Engineer: The target is a tail fiber protein, possibly a single domain of it: MASTISAATLTVTITEAITLNGSAQGATNTVTVGSVNEISKRIVTVTHSSESGLLGFLSSDLFSTGYLAGQFTAGDVRYIRITNKDDTNHATLTFRSAGNHEFAVLLDKGHSYVVSCDMSGGVAATMDASASALSISLADLIDITAQANTAAVDLEVFVACV

The starting design is a 66-residue minibinder: GEIRRIILYVKYEDEGEPNWLVVRAKTLEEAFEKADEDLAELDNVESISYLDENGERRYDKRRLKR

In silico complex, binder last:
């Protein structure tokens, strides 16, 4: 007997509230991600001397037969939010492609990093994007890791899949 | 030797699935040493292991719990 899967809509609202010299300068922007059928929300403790895995996509670098936390089908992931729950220390997020290209961002105490994409291929395809000026071949995102810069921090990792 | 990304499985107490740690090292033994030092500040690590290409799991004996 096949089970019925109920899909949901994720709503994400970003609001900036700031007043400068008596004038409100903020804005509110809302996006929806439809057809969501899986949510993963985990706290991952990241350490300071190695990279801790946050998310992986099923690929040759990660085993389909081994159960690892934070593994997803690449084309299904449409929204990722990573929040540094520490009130003191920062961490470095590293995004790696199938072609072993990497970029990194600092995630400061209390701050969040958000990536979303509703196009076919989802978030993984955002790293394979190219502009006519690029002379290198880009590839899809296959994992995200983090490393704390001073002492271990807890990162909240929120993932929505279709 | 070359420095490579070595993926280690880290099993925490009270979690069903292991997390994973990426260690840049030349050998598995070096990776275990680095992971052991890195995780020393945590008190809930049950085991650290490596799953090789043949599906065999090797454990870091410094942190092995049964």
């Amino acid at each position: 007997m096949a089970s019925t899967i109920s899909a949901a809509t994720l709503t994400v609202t970003i609001t900036e509230a700031i007043t400068l010299n008596g004038s409100a300068q903020g804005a509110t922007n809302t996006v929806t991600v439809g057809s969501v059928n899986e949510i993963s929300k985990r706290i991952v403790t990241v350490t300071h001397s190695s990279e801790s895995g946050l998310l992986g996509f099923l690929s040759s670098d990660l085993f389909s037969t081994g159960y690892l936390a934070g593994q997803f089908t690449a084309g299904d992931v449409r929204y990722i939010r990573i929040t540094n729950k520490d009130d003191t220390n920062h961490a470095t997020l590293t995004f790696r492609s199938a072609g072993n290209h990497e970029f990194a961002v600092l995630l400061d105490k209390g701050h969040s990093y958000v990536v979303s994409c509703d196009m076919s291929g989802g978030v993984a395809a955002t790293m394979d994007a190219s502009a006519s000026a690029l002379s290198i071949s880009l590839a899809d995102l296959i994992d995200i890791t983090a490393q704390a810069n001073t002492a271990a921090v807890d990162l909240e990792v929120f993932v929505a899949c279709v | 030797g070359e420095i490579r990304r070595i993926i280690l499985y880290v099993k925490y107490e009270d979690e069903g699935e292991p997390n994973w740690l990426v260690v840049r090292a030349k050998t598995l033994e070096e990776a275990f040493e680095k992971a052991d030092e890195d995780l020393a500040e945590l008190d809930n690590v049950e085991s650290i292991s490596y799953l090789d290409e043949n599906g065999e799991r090797r454990y870091d004996k410094r942190r092995l719990k049964r």

Where do they meet?

Analyst: The binder's second strand pairs with the target's backbone at E51 and G53. Its first helix meets target T47, S49 and S50, and a binder loop lies against target Y67, L68 and A69. All structures and binding effects here are computed, with no binder made or measured.

Engineer: Is the binder edit W20→D harmful or helpful?

Analyst: Harmful, by prediction. W20, in the second strand, pairs with target G53 and packs against L68, D143 and T145. Aspartate removes that broad surface and probably brings negative charge near D143. The variant has no reliable pose.

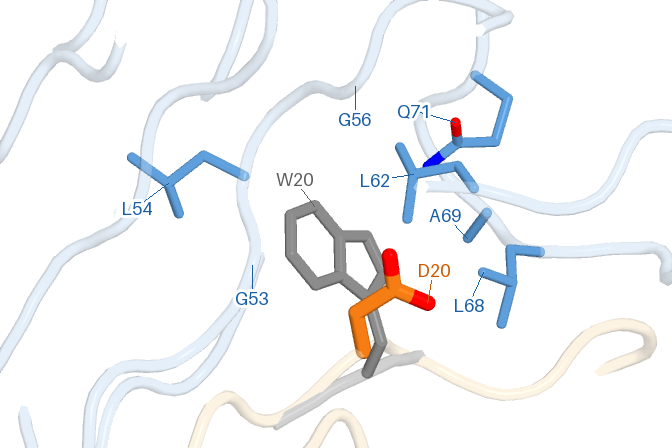
W20→D overlaid on the earlier pose near target G53, L68 and A69, with the old side chain gray, the new one orange and target residues blue. Only one of the repeated predictions is pictured each time, with dashes for its possible hydrogen bonds; some don't hold up in repeat predictions, and the text doesn't count them.

Engineer: Could V22→T, on the same strand, weaken the interaction?

Analyst: Yes, the prediction is weaker binding. V22 bonds backbone to backbone with target E51 and packs against it. Threonine is similar in shape, but the docking becomes uncertain, perhaps because a hydroxyl replaces a packing methyl.

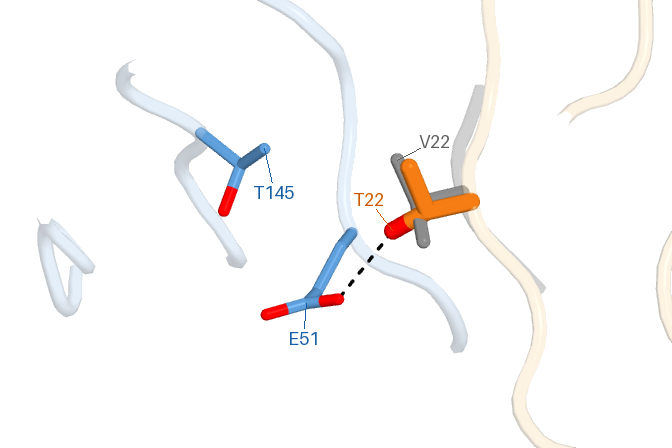
V22→T beside target E51 and T145.

Engineer: Is Y9→L worth synthesizing for tighter binding?

Analyst: Probably not; predicted binding looks unchanged. Both side chains pack on target L68 from the first strand, so the ring seems dispensable. Elsewhere, binder E41 and L42 replace D38 against target T47. The start remains the running best.

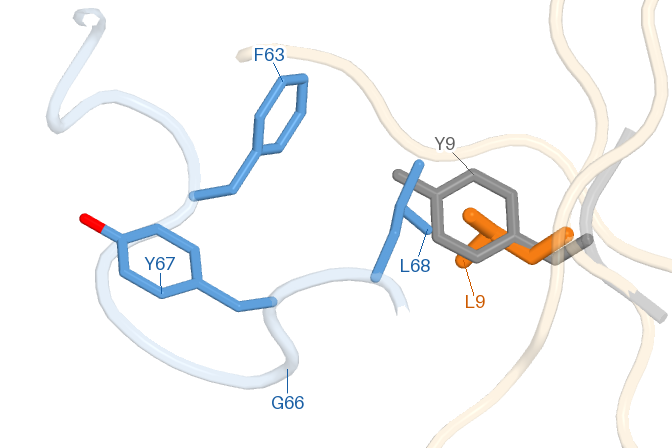
Y9→L near target F63, Y67 and L68.

Engineer: If we introduce I7→H and V23→L, should the binder improve?

Analyst: No, expect a decline. I7, in the first strand, only grazes target D61, and V23, in the second, grazes S50. Such faint contacts explain neither why the pose becomes unreliable nor which edit is responsible.

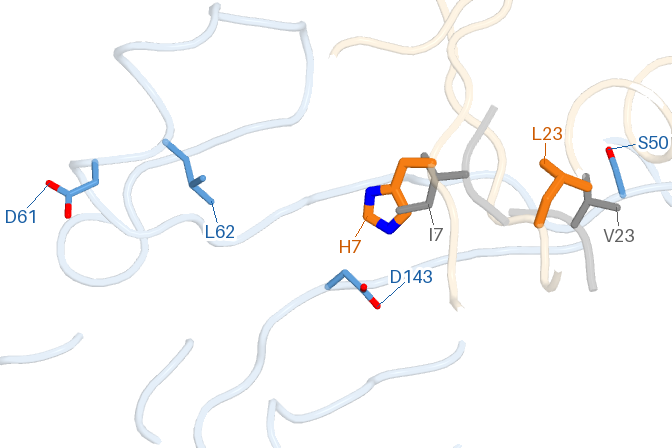
I7→H and V23→L near target S50, D61 and L62.

Engineer: Should I expect V22→Y to boost binding?

Analyst: Yes, a large boost is predicted. Tyrosine keeps valine's contacts with target E51, extends over D143 and T145, and hydrogen-bonds to D143. That reach and polar tip probably outweigh binder W20 losing its packing there and binder R24 losing its salt bridge to E51. This becomes the running best.

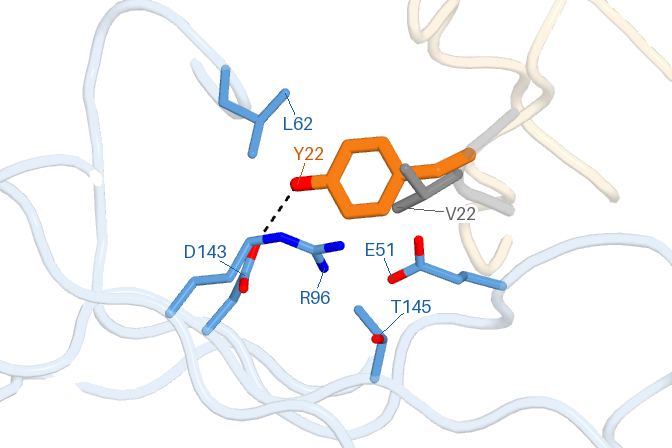
V22→Y among target E51, R96, D143 and T145.

Engineer: Are R5→L and L21→M together harmful or helpful?

Analyst: Very harmful, the predictions suggest. R5, in the first strand, forms salt bridges with target E51 and E102, despite lying near the like-charged R96. L21, in the second, packs on S50 and S52. No dependable pose remains. Losing the charge is a plausible cause, but the edits cannot be separated.

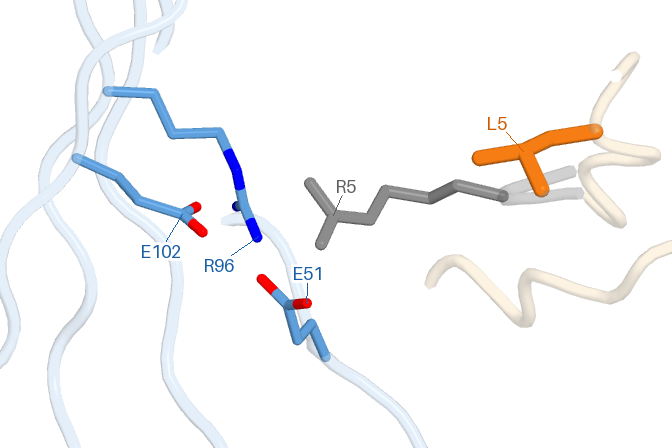
R5→L overlaid on the earlier pose near target E51, R96 and E102.

Engineer: Could D38→N weaken the interaction?

Analyst: Yes, it is predicted to weaken it greatly. From the first helix, D38 hydrogen-bonds to target T47 and S50 and to the backbone of H48, S49 and S50. Asparagine trades an accepting oxygen for a donor and drops the charge. The docking turns uncertain, suggesting this site needs a carboxylate.

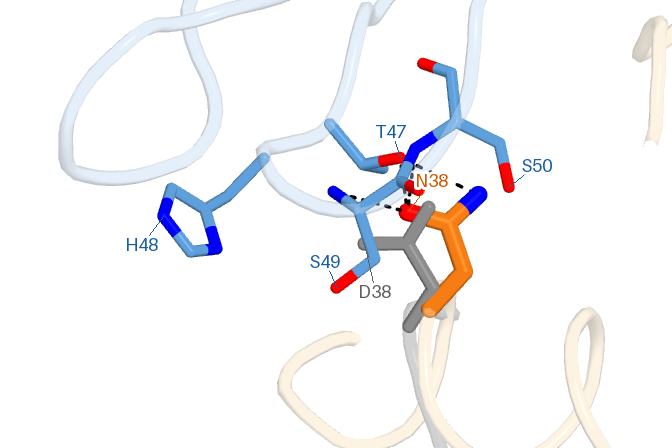
D38→N beside target T47, H48, S49 and S50.

Engineer: Is P18→K worth synthesizing?

Analyst: No, it is expected to bind far worse. P18, in the loop before the second strand, packs on target Y67 and makes a backbone bond to A69. Lysine gives no credible pose, possibly because proline's rigidity holds that loop in place.

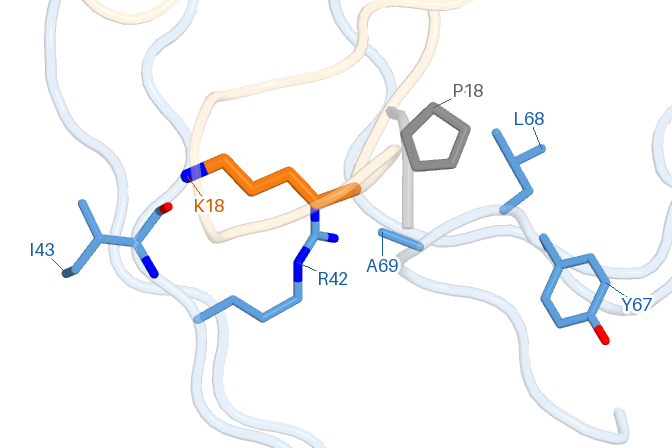
P18→K overlaid on the earlier pose near target Y67, L68 and A69.

Engineer: Would E17→Q with Y22→Q improve the binder?

Analyst: No, expect a steep decline. Loop residue E17 rests on target L68 and A69, while Y22 covers E51, D143 and T145. The variant's placement is unresolved. Glutamine may be a poor substitute for the ring's flat surface, though either edit could contribute.

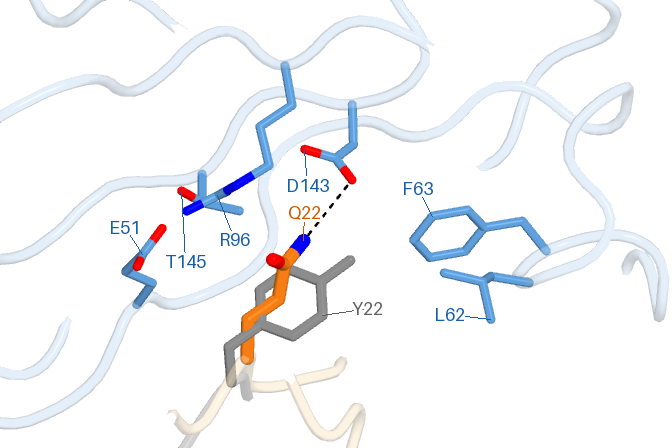
Y22→Q near target E51, D143 and T145.

Engineer: Should I expect L39→I to boost binding?

Analyst: No, a decline is predicted. Both residues merely brush target T47 from the first helix. Binder L21 loses its packing on target S50, and binder R24 approaches the like-charged target R96. The effect may be indirect, as isoleucine suits helices less well.

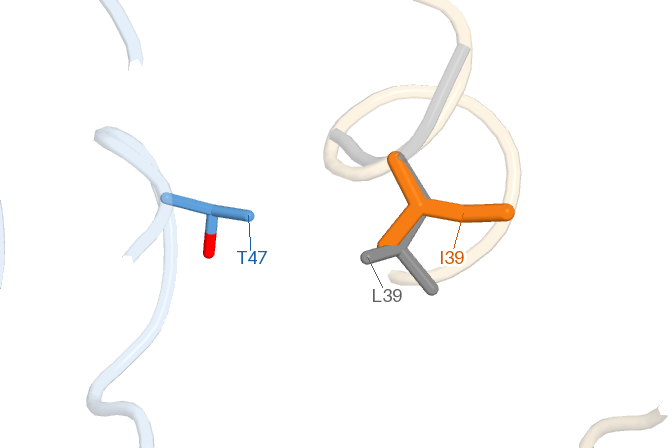
L39→I beside target T47.

Engineer: Is Y22→F with L51→G harmful or helpful?

Analyst: Harmful, according to the prediction. Phenylalanine keeps tyrosine's packing but cannot hydrogen-bond to target D143. Glycine gives up L51's contact with target T65 and may loosen the binder's third strand. Either could matter, and the V22→Y design stays the running best.

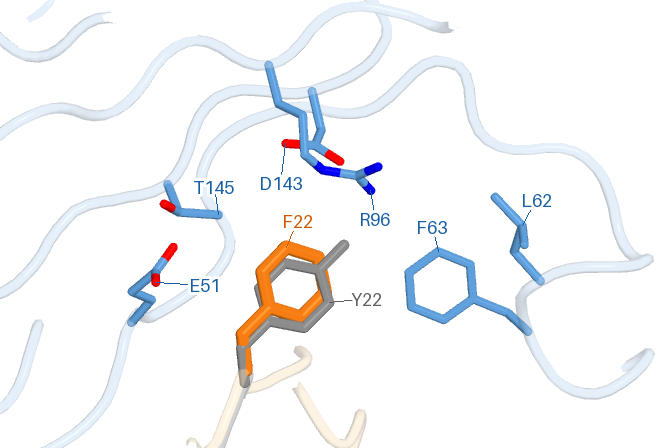
Y22→F near target E51, D143 and T145.

Engineer: Could L21→Q weaken the interaction?

Analyst: Unlikely; it is predicted to strengthen it. Leucine only packs on target S50 and S52, whereas glutamine hydrogen-bonds to both and to T47. An amide seems a better match for this hydroxyl-rich patch. Although binder P18 slips off target Y67, the edit joins Y22 in the running best.

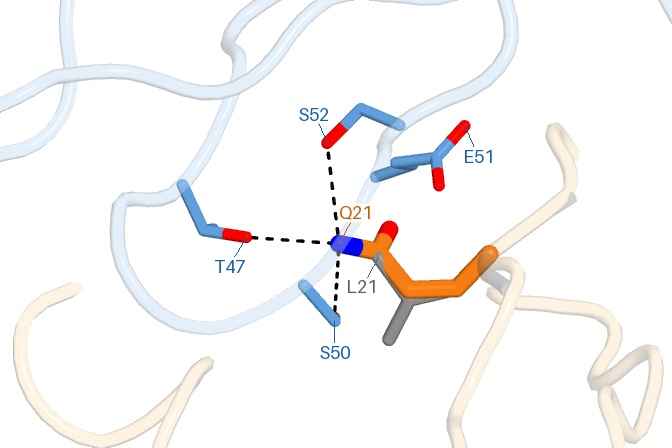
L21→Q among target T47, S50 and S52.

Engineer: Is L51→I worth synthesizing?

Analyst: Probably not; modelled binding is about the same. In the running best, L51 has no persistent target contact. Isoleucine reaches target T65, but that touch apparently adds little.

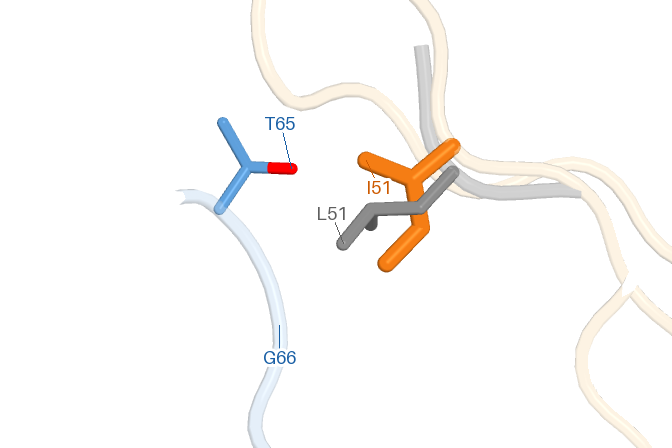
L51→I near target T65 and G66.

Engineer: If we introduce Y9→I and D38→K, should the binder improve?

Analyst: No, expect a large decline. Y9 packs on target L68, and D38 bonds to the stretch from T47 to S50. With no trustworthy pose, I suspect lysine, which cannot accept those hydrogen bonds, but isoleucine is not tried alone.

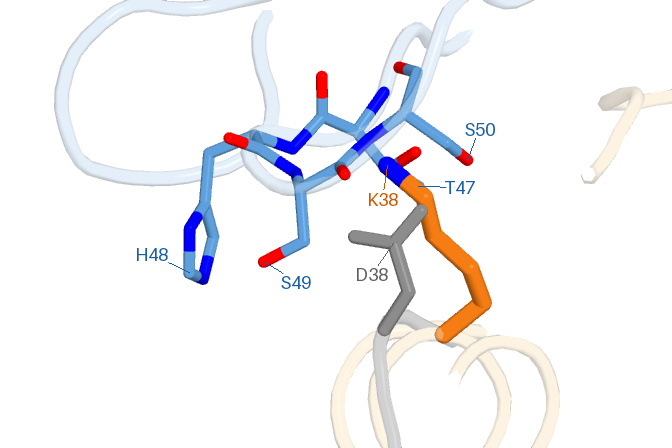
D38→K overlaid on the earlier pose near target T47, H48, S49 and S50.

Engineer: Should I expect P18→G to boost binding?

Analyst: No, a sharp drop is predicted, with the docking in doubt. P18's steady contact is now just its backbone bond to target A69. Glycine could make that bond too, so, as with lysine, the likelier loss is proline's control of loop shape.

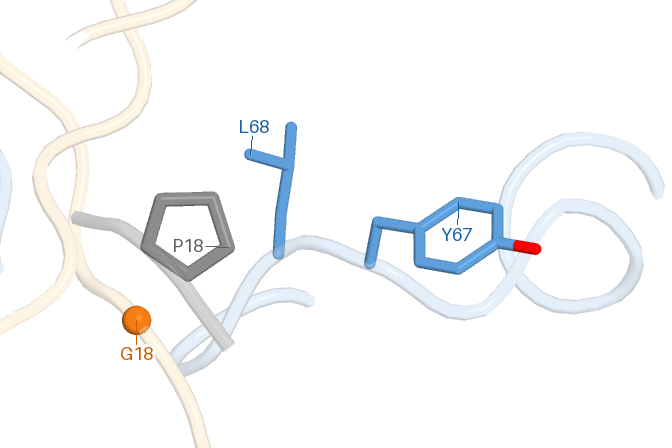
P18→G near target Y67 and L68.

Engineer: Is E17→L with N19→W harmful or helpful?

Analyst: Helpful, by prediction. Leucine keeps glutamate's packing on target Y67, L68 and A69. At the start of the second strand, N19's hydrogen bonds to target R42 and G53 give way to tryptophan lying across R42, V44, G53, L54, A69 and G70. Binder E15 also gains a salt bridge to R42. The broader packing probably helps, though credit belongs to the pair, and both enter the running best.

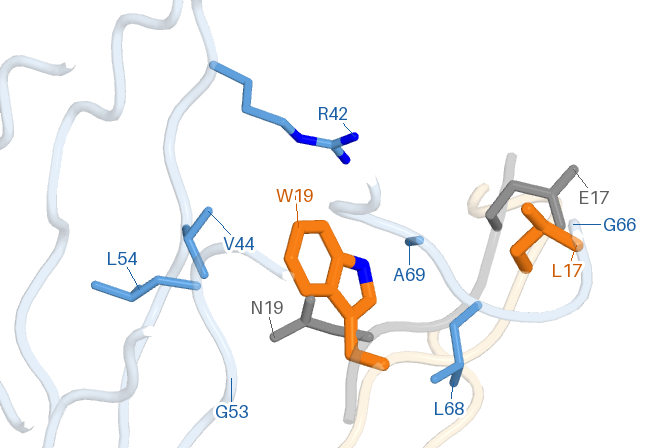
N19→W and E17→L near target R42, V44, L54, L68 and A69.

Engineer: Could V23→F weaken the interaction?

Analyst: Yes, weaker binding is predicted. Phenylalanine packs on target S50, which valine hardly reaches, but binder D38 loses its bond to the S50 backbone. The extra bulk may disturb that polar network.

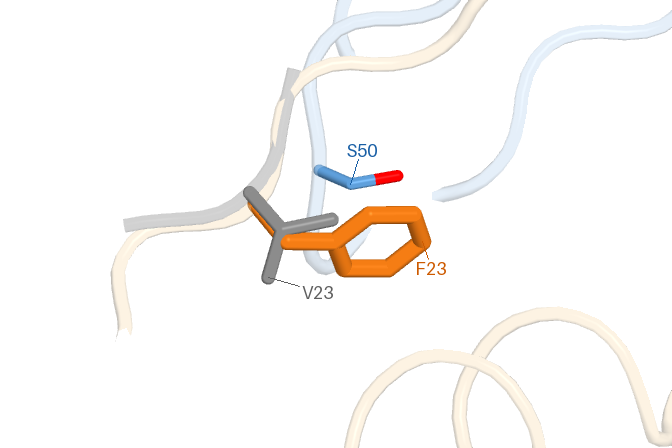
V23→F beside target S50.

Engineer: Is W19→L worth synthesizing?

Analyst: No, it is expected to bind far worse. Of tryptophan's whole patch, leucine reaches only target A69. Since L17 is still present, this isolates W19 and suggests that a hydrophobic side chain here must also be broad.

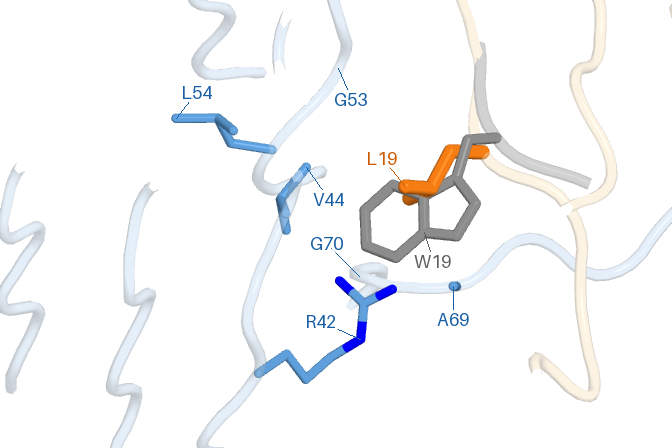
W19→L among target R42, V44, G53, L54, A69 and G70.

Engineer: Which design is best overall?

Analyst: The one carrying E17→L, N19→W, L21→Q and V22→Y. It has a confidently modelled interface and is predicted to bind far better than the start: GEIRRIILYVKYEDEGLPWWQYVRAKTLEEAFEKADEDLAELDNVESISYLDENGERRYDKRRLKR

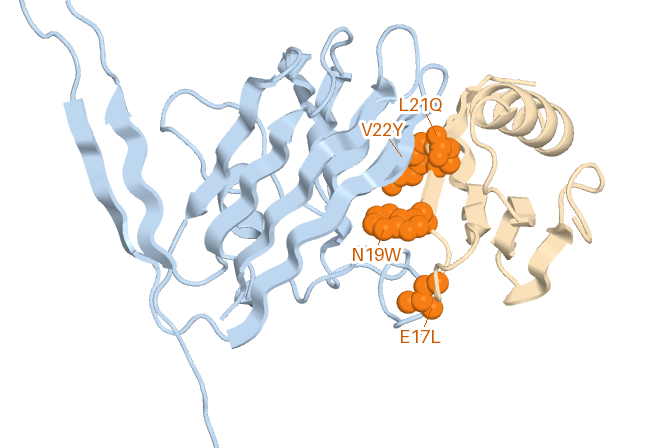
The final complex, with the target pale blue, the binder pale orange and side chains that differ from the start as orange spheres.

Engineer: So what does this target want from a binder?

Analyst: The predictions favor a strand paired with target E51 and G53, with side chains matched to each patch. That means a broad aromatic at binder position 19 over target V44 and L54, tryptophan at 20 against L68 and D143, an amide at 21 among the target's hydroxyls, and tyrosine at 22 reaching D143. Around that strand, they favor proline at 18 and aspartate at 38 for the stretch from target T47 to S50. Arginine at 5, facing target E51 and E102, looks useful on weaker evidence.

Positions 9 and 51 each tolerate a hydrophobic swap without predicted gain. The predictions argue against shrinking the aromatics at 19 and 20, freeing the loop at 18, removing the negative charge at 38, adding bulk at 23 or putting isoleucine at 39.